# Fitting a minibinder to a rubrerythrin domain

How can a small protein cover an exposed hydrophobic strip while accommodating the charges around it? That is the problem posed by this largely helical site on a rubrerythrin diiron-binding domain-containing protein from *Alkalibaculum sporogenes*. All structures here are predicted, and every verdict on binding is computed from them, not measured.

Target sequence: MNGGIFLNFNESTTCNNNYLPKLILDLEEYIQSELQDSAFYEELSAIAPTGISSELLLEFSDDEKIHAESLQTIYSKLKGRSYTPKPLLPVQINDFTQALIQRIEVETRDYKKYGKHYLDAPTNDLQDLFFSIRDIEAQHAMRIPILLEDLRDRVK

Starting binder: DLTEREMLELLVAIYDAIEFAFTNYLYRRRSDDDDDDDDDPSRRRRNRKRLKQFDKILDKIMDFLLGGPDDDDLKEIIKAALEFLDDLRRQ

The two are predicted to dock like this:
């Protein structure tokens, strides 16, 4: 069997009957993006101006790795094999503050993306997964402005 | 009367409170033997409605964090959070 237990989920009779086939296509992109996001936060952590900010950004990096692992688990169940990530793009950060500001936009887009998957997910375990990932992405989005404010105050 | 830092920490606390309440709401409506309600369209519609309420609160929080503090915005966020918590309790 091709690991398609979710593919047998009465796709023809649900109100969102093409969700699982689209999810399979999207998961490769999402796993790749989470790994890239982890690498980005790891580089931000390495150049962070304080130990506290470096530790927070490493935590964000680890969170993104955990998300990639969780998405792989679903992908493997649906496809019958793991997704093999492509080589990551090199992380280049020209300005620490501007990179953090851009991360707010990415995290905001991501928590809305995973929220949409929560809304459309046909099973409790997919709903729980996507809400959990969304929650962490939202926490990232909220904590970056707070971090930027703390760093601004130290410069004064 | 709150400092900017205190307002920011309050917003994180508000988010944590509504997230905790919503997670418990989802958990209480499903048992470990969650068999009869898995495909209940009424439950999924209620959960979608509640997530949309949650997202509206989070959008207000992010607007506040990105646009700078305003006492009226904070009051609106608190009001929306309290209404959300009350709605979860009734269900």
């Amino acid at each position: 069997m091709n690991g398609g237990i979710f593919l047998n989920f009465n796709e023809s009779t649900t109100c969102n009957n093409n969700y699982l086939p689209k999810l399979i296509l999207d998961l490769e992109e999402y796993i790749q993006s989470e790994l890239q996001d982890s690498a980005f936060y790891e580089e931000l952590s390495a150049i962070a101006p304080t130990g506290i900010s470096s530790e927070l950004l490493l935590e964000f990096s680890d969170d993104e790795k955990i998300h990639a692992e969780s998405l792989q688990t679903i992908y493997s169940k649906l496809k019958g094999r793991s997704y093999t990530p492509k080589p990551l793009l090199p992380v280049q950060i020209n300005d620490f503050t501007q990179a953090l500001i851009q991360r707010i936009e990415v995290e905001t887009r991501d928590y809305k993306k995973y929220g949409k998957h929560y809304l459309d997910a046909p099973t409790n375990d997919l709903q729980d997964l996507f809400f959990s990932i969304r929650d962490i992405e939202a926490q990232h989005a909220m904590r970056i402005p707070i971090l930027l404010e703390d760093l601004r105050d130290r410069v004064k | 009367d709150l400092t900017e830092r205190e307002m920011l920490e309050l917003l994180v606390a508000i988010y944590d409170a509504i997230e905790f309440a919503f997670t418990n709401y989802l958990y209480r409506r499903r048992s470990d033997d969650d068999d009869d309600d898995d495909d209940d369209p009424s439950r999924r519609r209620r959960n979608r409605k509640r997530l949309k309420q949650f997202d509206k609160i989070l959008d207000k929080i992010m607007d506040f964090l990105l646009g700078g503090p305003d006492d009226d915005d904070l009051k609106e966020i608190i009001k929306a959070a309290l209404e959300f918590l009350d709605d979860l309790r009734r269900q």

The 91-residue binder meets the site mainly through two helices. Residues numbered above 100 belong to the target, and all others to the binder. Each step edits the best design so far and is compared with it.

## The hydrophobic strip

Does L65M improve complementarity with the target? Yes, predicted binding improves greatly, and the edit is kept. On helix 2, L65 packs against M142 and P145. Methionine retains both and adds I146, probably because its longer, flexible chain reaches further along the strip. On helix 1, V12 also gains contact with M142.

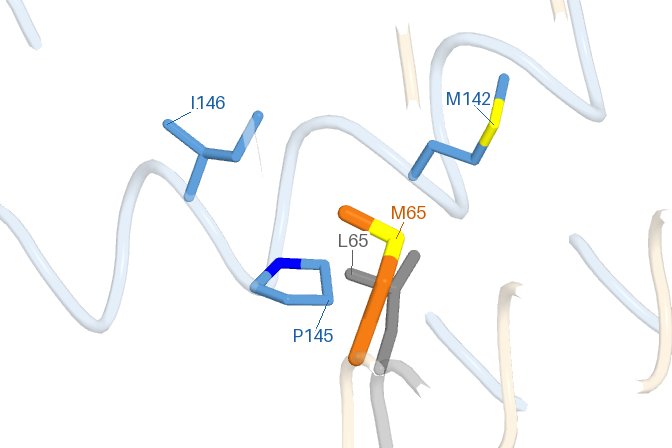
L65M beside target M142, P145 and I146, with the old side chain gray, the new one orange and target residues blue. Only one of the repeated predictions is pictured each time, with dashes for its possible hydrogen bonds; the text counts only contacts that most of the models share.

## The middle of the site and its flanks

How is the outcome of Y15F/L51G/D59E best described? Predicted binding is severely impaired. On helix 1, F15 still packs but lacks the hydroxyl that bonds to D135. On helix 2, G51 gives up leucine's packing on G115, Y118 and L119, while E59 loses the salt bridge to K112 despite keeping its charge. Any of these losses could matter.

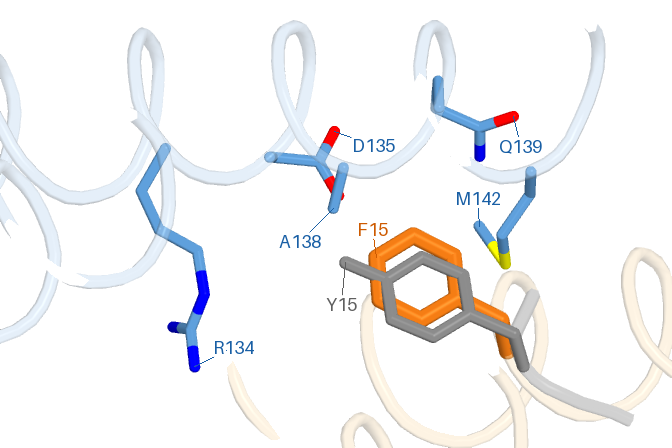
Y15F with target R134, D135, A138, Q139 and M142.

Does E19L strengthen binding? No, predicted binding stays about the same, so E19 remains. This helix 1 glutamate lies close to D135, another acid. Leucine removes the like charge and adds packing on F131, but may gain little because it leaves a nonpolar group against a carboxylate.

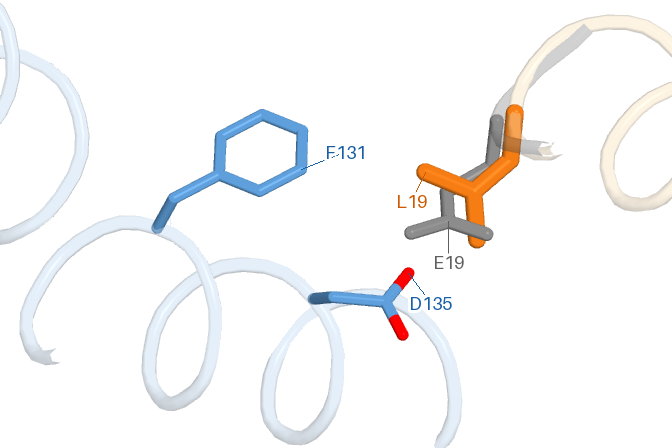
E19L with target F131 and D135.

What is the outcome of F22V/D59Q? A large reduction in predicted binding. V22, on helix 1, still touches F131, though without an aromatic ring. Q59 replaces the salt bridge to K112 with a hydrogen bond. Both partners survive, but each interaction is plausibly weaker.

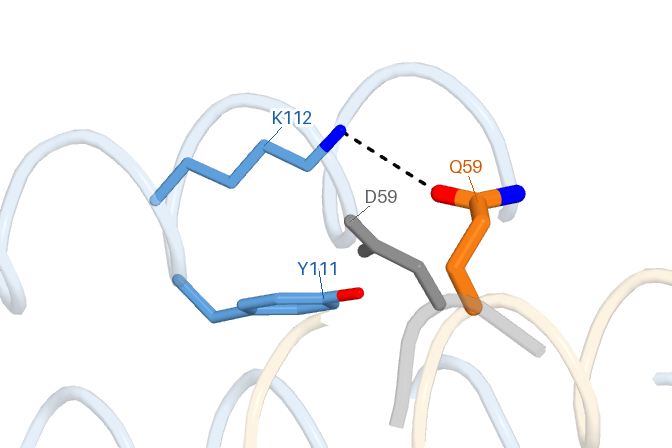
D59Q with target Y111 and K112.

## The charged rim and the binder's loop

Does R5T/R48E/L51P compromise binding? Yes, predicted binding is badly compromised, and no reliable pose emerges. Beforehand, R5 on helix 1 pairs with D150, R48 pairs with D120, and L51 packs around L119. The edits remove one positive charge, reverse another and put proline into helix 2. Each could do harm, but the new contacts cannot be read.

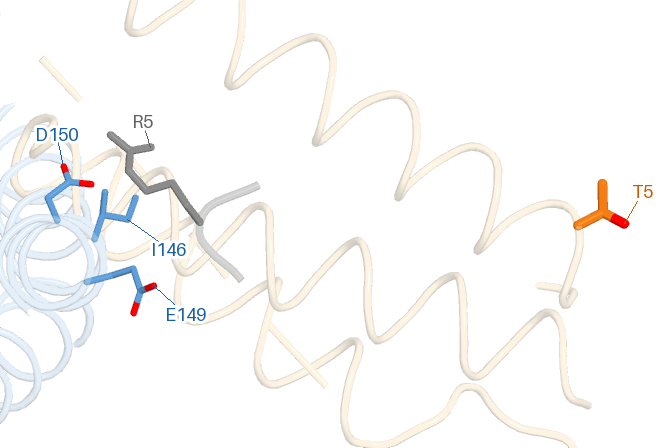
R5T, with the variant laid onto the earlier design's pose, beside target I146, E149 and D150.

Does D35S improve the fit? No, predicted binding is essentially unchanged, and the edit is dropped. Position 35 lies in the acidic loop between the helices, where neither aspartate nor serine makes a lasting contact with the target.

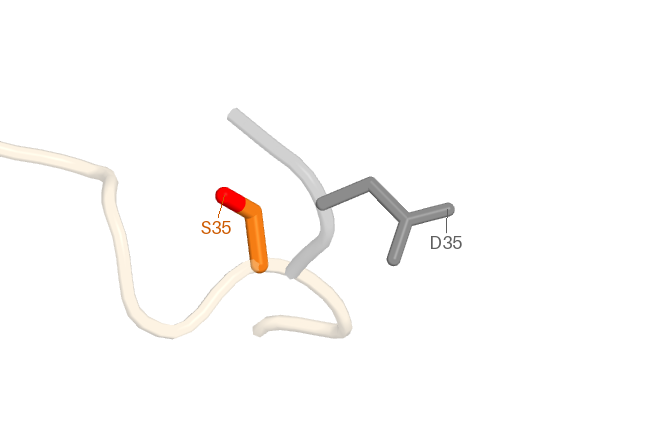
D35S, with the old binder laid onto the new pose and no target residue close enough to draw.

How does R30L/D35E/R48F fare? Predicted binding is heavily impaired. L30, on helix 1, still packs on N124 and F48 on L119, but the arginines' salt bridges to D128 and D120 disappear. E35 stays clear of the target. Losing both charge pairs is a likely explanation, although their separate costs are unknown.

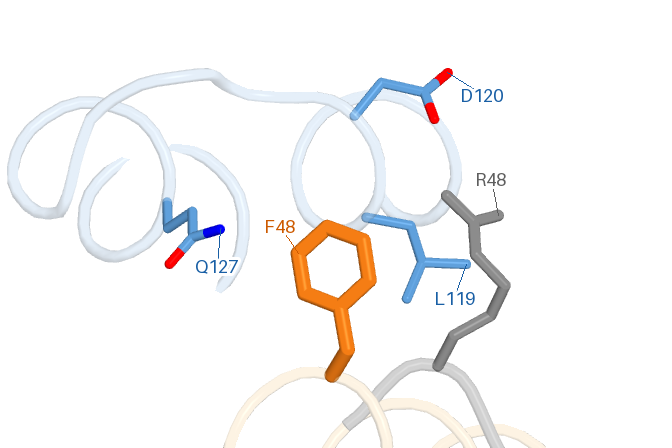
R48F with target L119, D120 and Q127.

Does E4D/D16L/L51M tighten binding? No, the prediction barely moves, and the edits are set aside. On helix 1, D4 remains near the like charge of E149 while losing a salt bridge to R152, and L16 gives up a hydrogen bond to Q139. M51 keeps Y118 and L119, trading G115 for F131 and R134. Gains and losses may cancel.

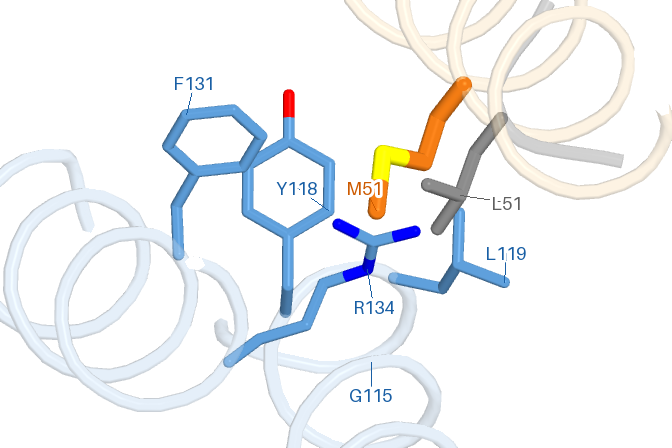
L51M with target G115, Y118, L119, F131 and R134.

What comes of D36N? No meaningful shift in predicted binding, so D36 stays. Neither the acid nor the amide engages the target steadily, suggesting that a single charge in this part of the loop matters little.

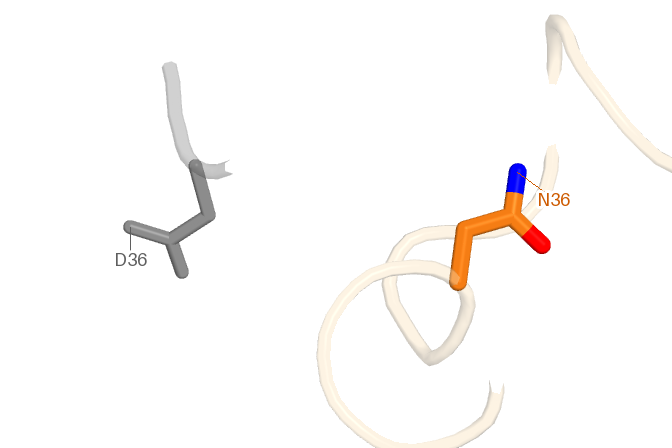
D36N, with the old binder laid onto the new pose and no target residue near enough to show.

## Helix 1 and the target's acids

Does E4T/E19N compromise binding? It does not; it strengthens predicted binding, and both edits are carried forward. T4 still packs on E149 without bringing a negative charge to it, although the bridge to R152 is lost. N19 removes the charge beside D135 and packs on F131.

Relief of repulsion is a plausible reason, but cannot be assigned to either edit alone. E19L also removes that charge without a clear gain, so the benefit may come from position 4, from asparagine's polarity, or from both.

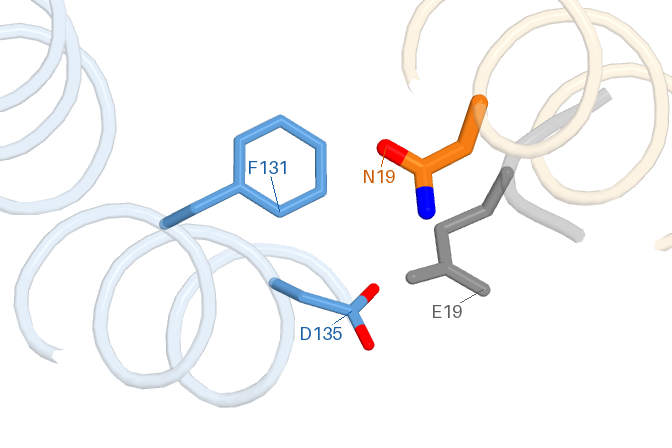
E19N with target F131 and D135.

## The contact face of helix 2

Does D40E/R43Y/L58F improve complementarity? Yes, predicted binding improves, and all three edits join the best design so far. Positions 40, in the loop, and 43, on helix 2, have no stable target contact before or after. F58 keeps leucine's contacts with Y111 and M142 and adds A138, whose small side chain may leave room for a ring.

Elsewhere, D55 gains a hydrogen bond to Y111 and N19 gains one to D135, while R48 loses its bridge to D120. The contacts point toward F58, but it is not tested alone.

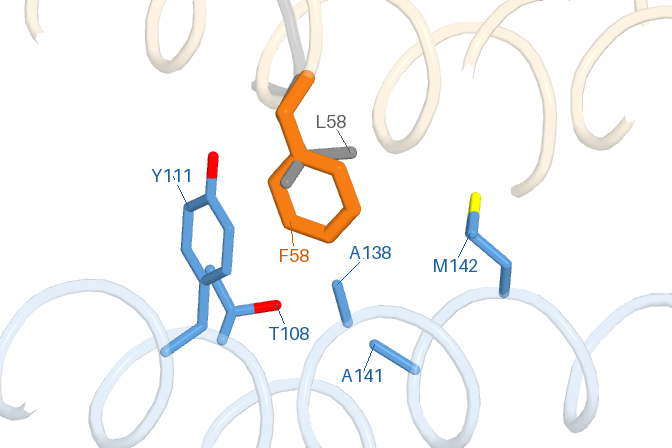
L58F with target T108, Y111, A138, A141 and M142.

How should the effect of D34E/R48K be described? Predicted binding is about unchanged, and neither edit is kept. Loop position 34 has no regular partner in either form. Lysine, like arginine, offers a positive charge and a long aliphatic stem, and it preserves the packing on L119.

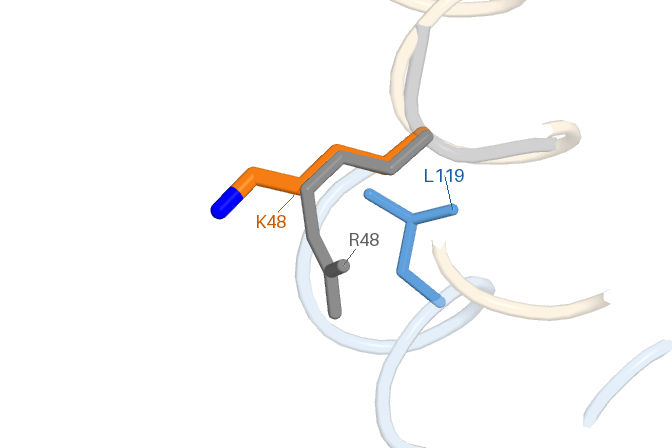
R48K with target L119.

Does F54Y/F58M/D59S strengthen binding? No, predicted binding gets much weaker. Y54 packs on R134 as phenylalanine does. M58 retains Y111 and M142 but no longer reaches A138, and S59 cannot form the salt bridge to K112. Looser central packing and the missing charge pair may both contribute.

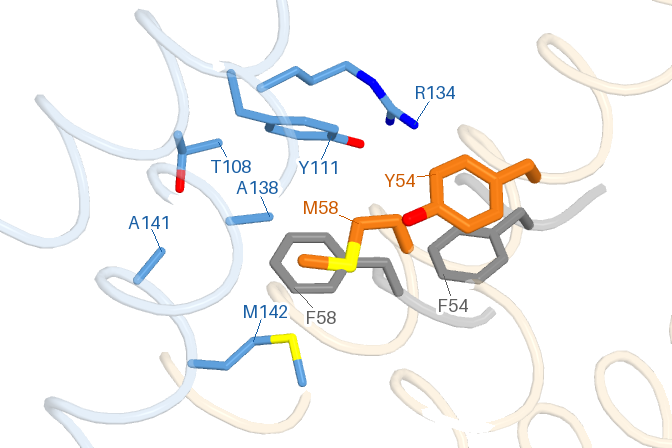
F58M and F54Y with target T108, Y111, R134, A138, A141 and M142.

What is the outcome of F54Y alone? A reduction in predicted binding, though smaller than in the previous step. The ring now contacts F131 instead of R134, and its hydroxyl finds no hydrogen bond on the target. L51 also loses G115, and M65 loses I146, suggesting that the added group unsettles the fit of helix 2.

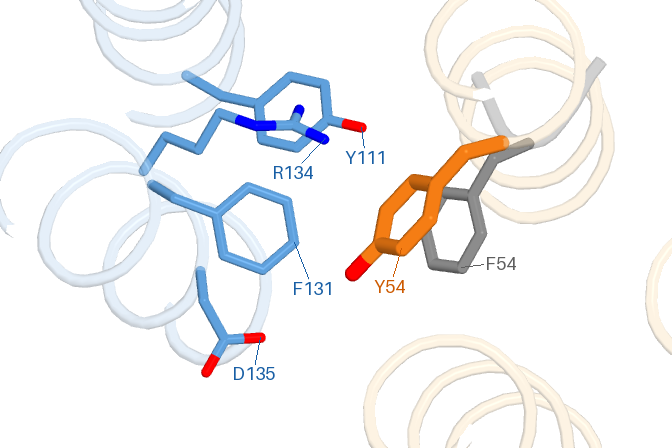
F54Y with target Y111, F131, R134 and D135.

Does D55Y/D59H compromise binding? Yes, predicted binding suffers. D55 forms a hydrogen bond with Y111 and a salt bridge with R134, whereas Y55 only packs on Y111. H59 loses the bridge to K112 and merely grazes T108. This basic part of the target appears better served by acids than by rings.

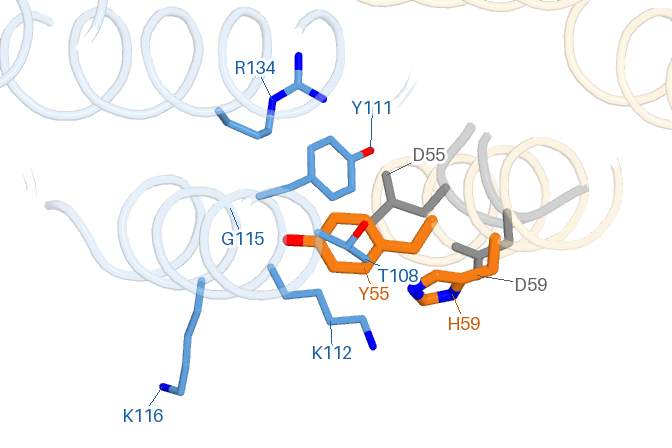
D55Y and D59H with target T108, Y111, K112, G115, K116 and R134.

## Contacts across both helices

Does R5D/Y15W/D59N make a better match to the target? No, predicted binding worsens sharply. D5 replaces the salt bridge to D150 with a like charge near both D150 and D153, and N59 scarcely reaches K112. W15 keeps the hydrogen bond to D135 and adds packing on Y111, although V12 loses M142 and N19 loses D135. The charge changes are the likelier culprits, but tryptophan's bulk cannot be excluded.

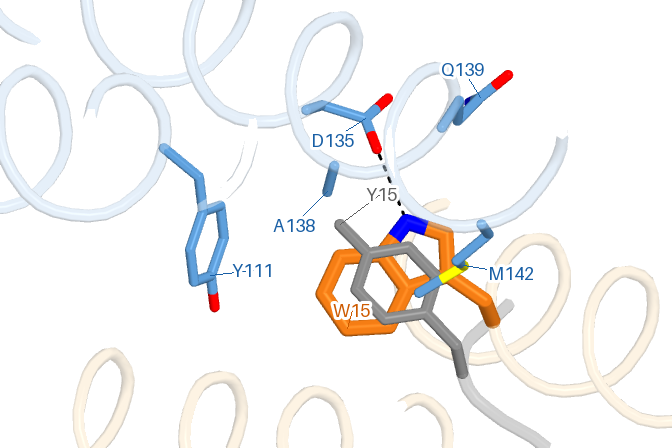
Y15W with target Y111, D135, A138, Q139 and M142.

## What the target wants

The best design overall carries E4T, E19N, D40E, R43Y, L58F and L65M. It is predicted to bind far better than the starting design, with a confidently modelled interface.

Final binder: DLTTREMLELLVAIYDAINFAFTNYLYRRRSDDDDDDDDEPSYRRRNRKRLKQFDKIFDKIMDFMLGGPDDDDLKEIIKAALEFLDDLRRQ

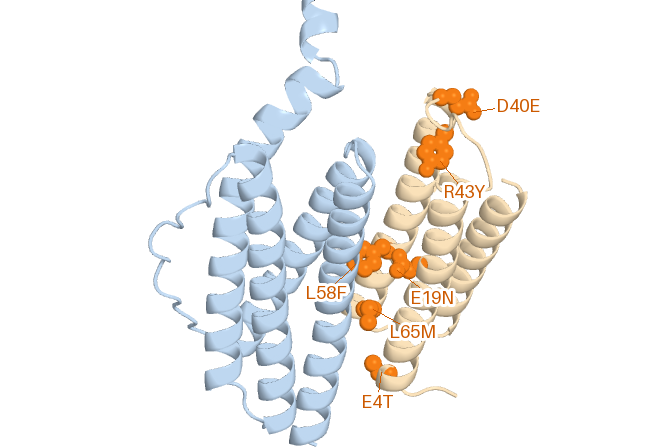
The whole final complex, with the target pale blue, the binder pale orange and side chains that differ from the start as orange spheres.

The predictions favor a hydrophobic core around the target's M142, built from binder V12, Y15, F58, M62 and M65, with L8 covering I146. Methionine at 65 has the clearest support, since it is tested alone. Phenylalanine suits position 58 and is preferred to tyrosine at 54. Binder F22, L26 and L51 cover the patch formed by F131, Y118 and L119, and glycine or proline at 51 appears only in designs predicted to be much poorer.

Around that core, the predictions favor matched charges: binder R5 with D150, R30 with D128, D55 with R134 and D59 with K112. Every replacement of D59 accompanies a predicted loss, though always alongside other edits. Near the target's E149 and D135, neutral polar residues at 4 and 19 are favored, along with a hydrogen-bond donor at 15. Position 48 accepts arginine or lysine, and the edits tried at loop positions 34 to 36 offer little. The main things to avoid are acids facing the target's acids, broken salt bridges and smaller side chains over the hydrophobic patches.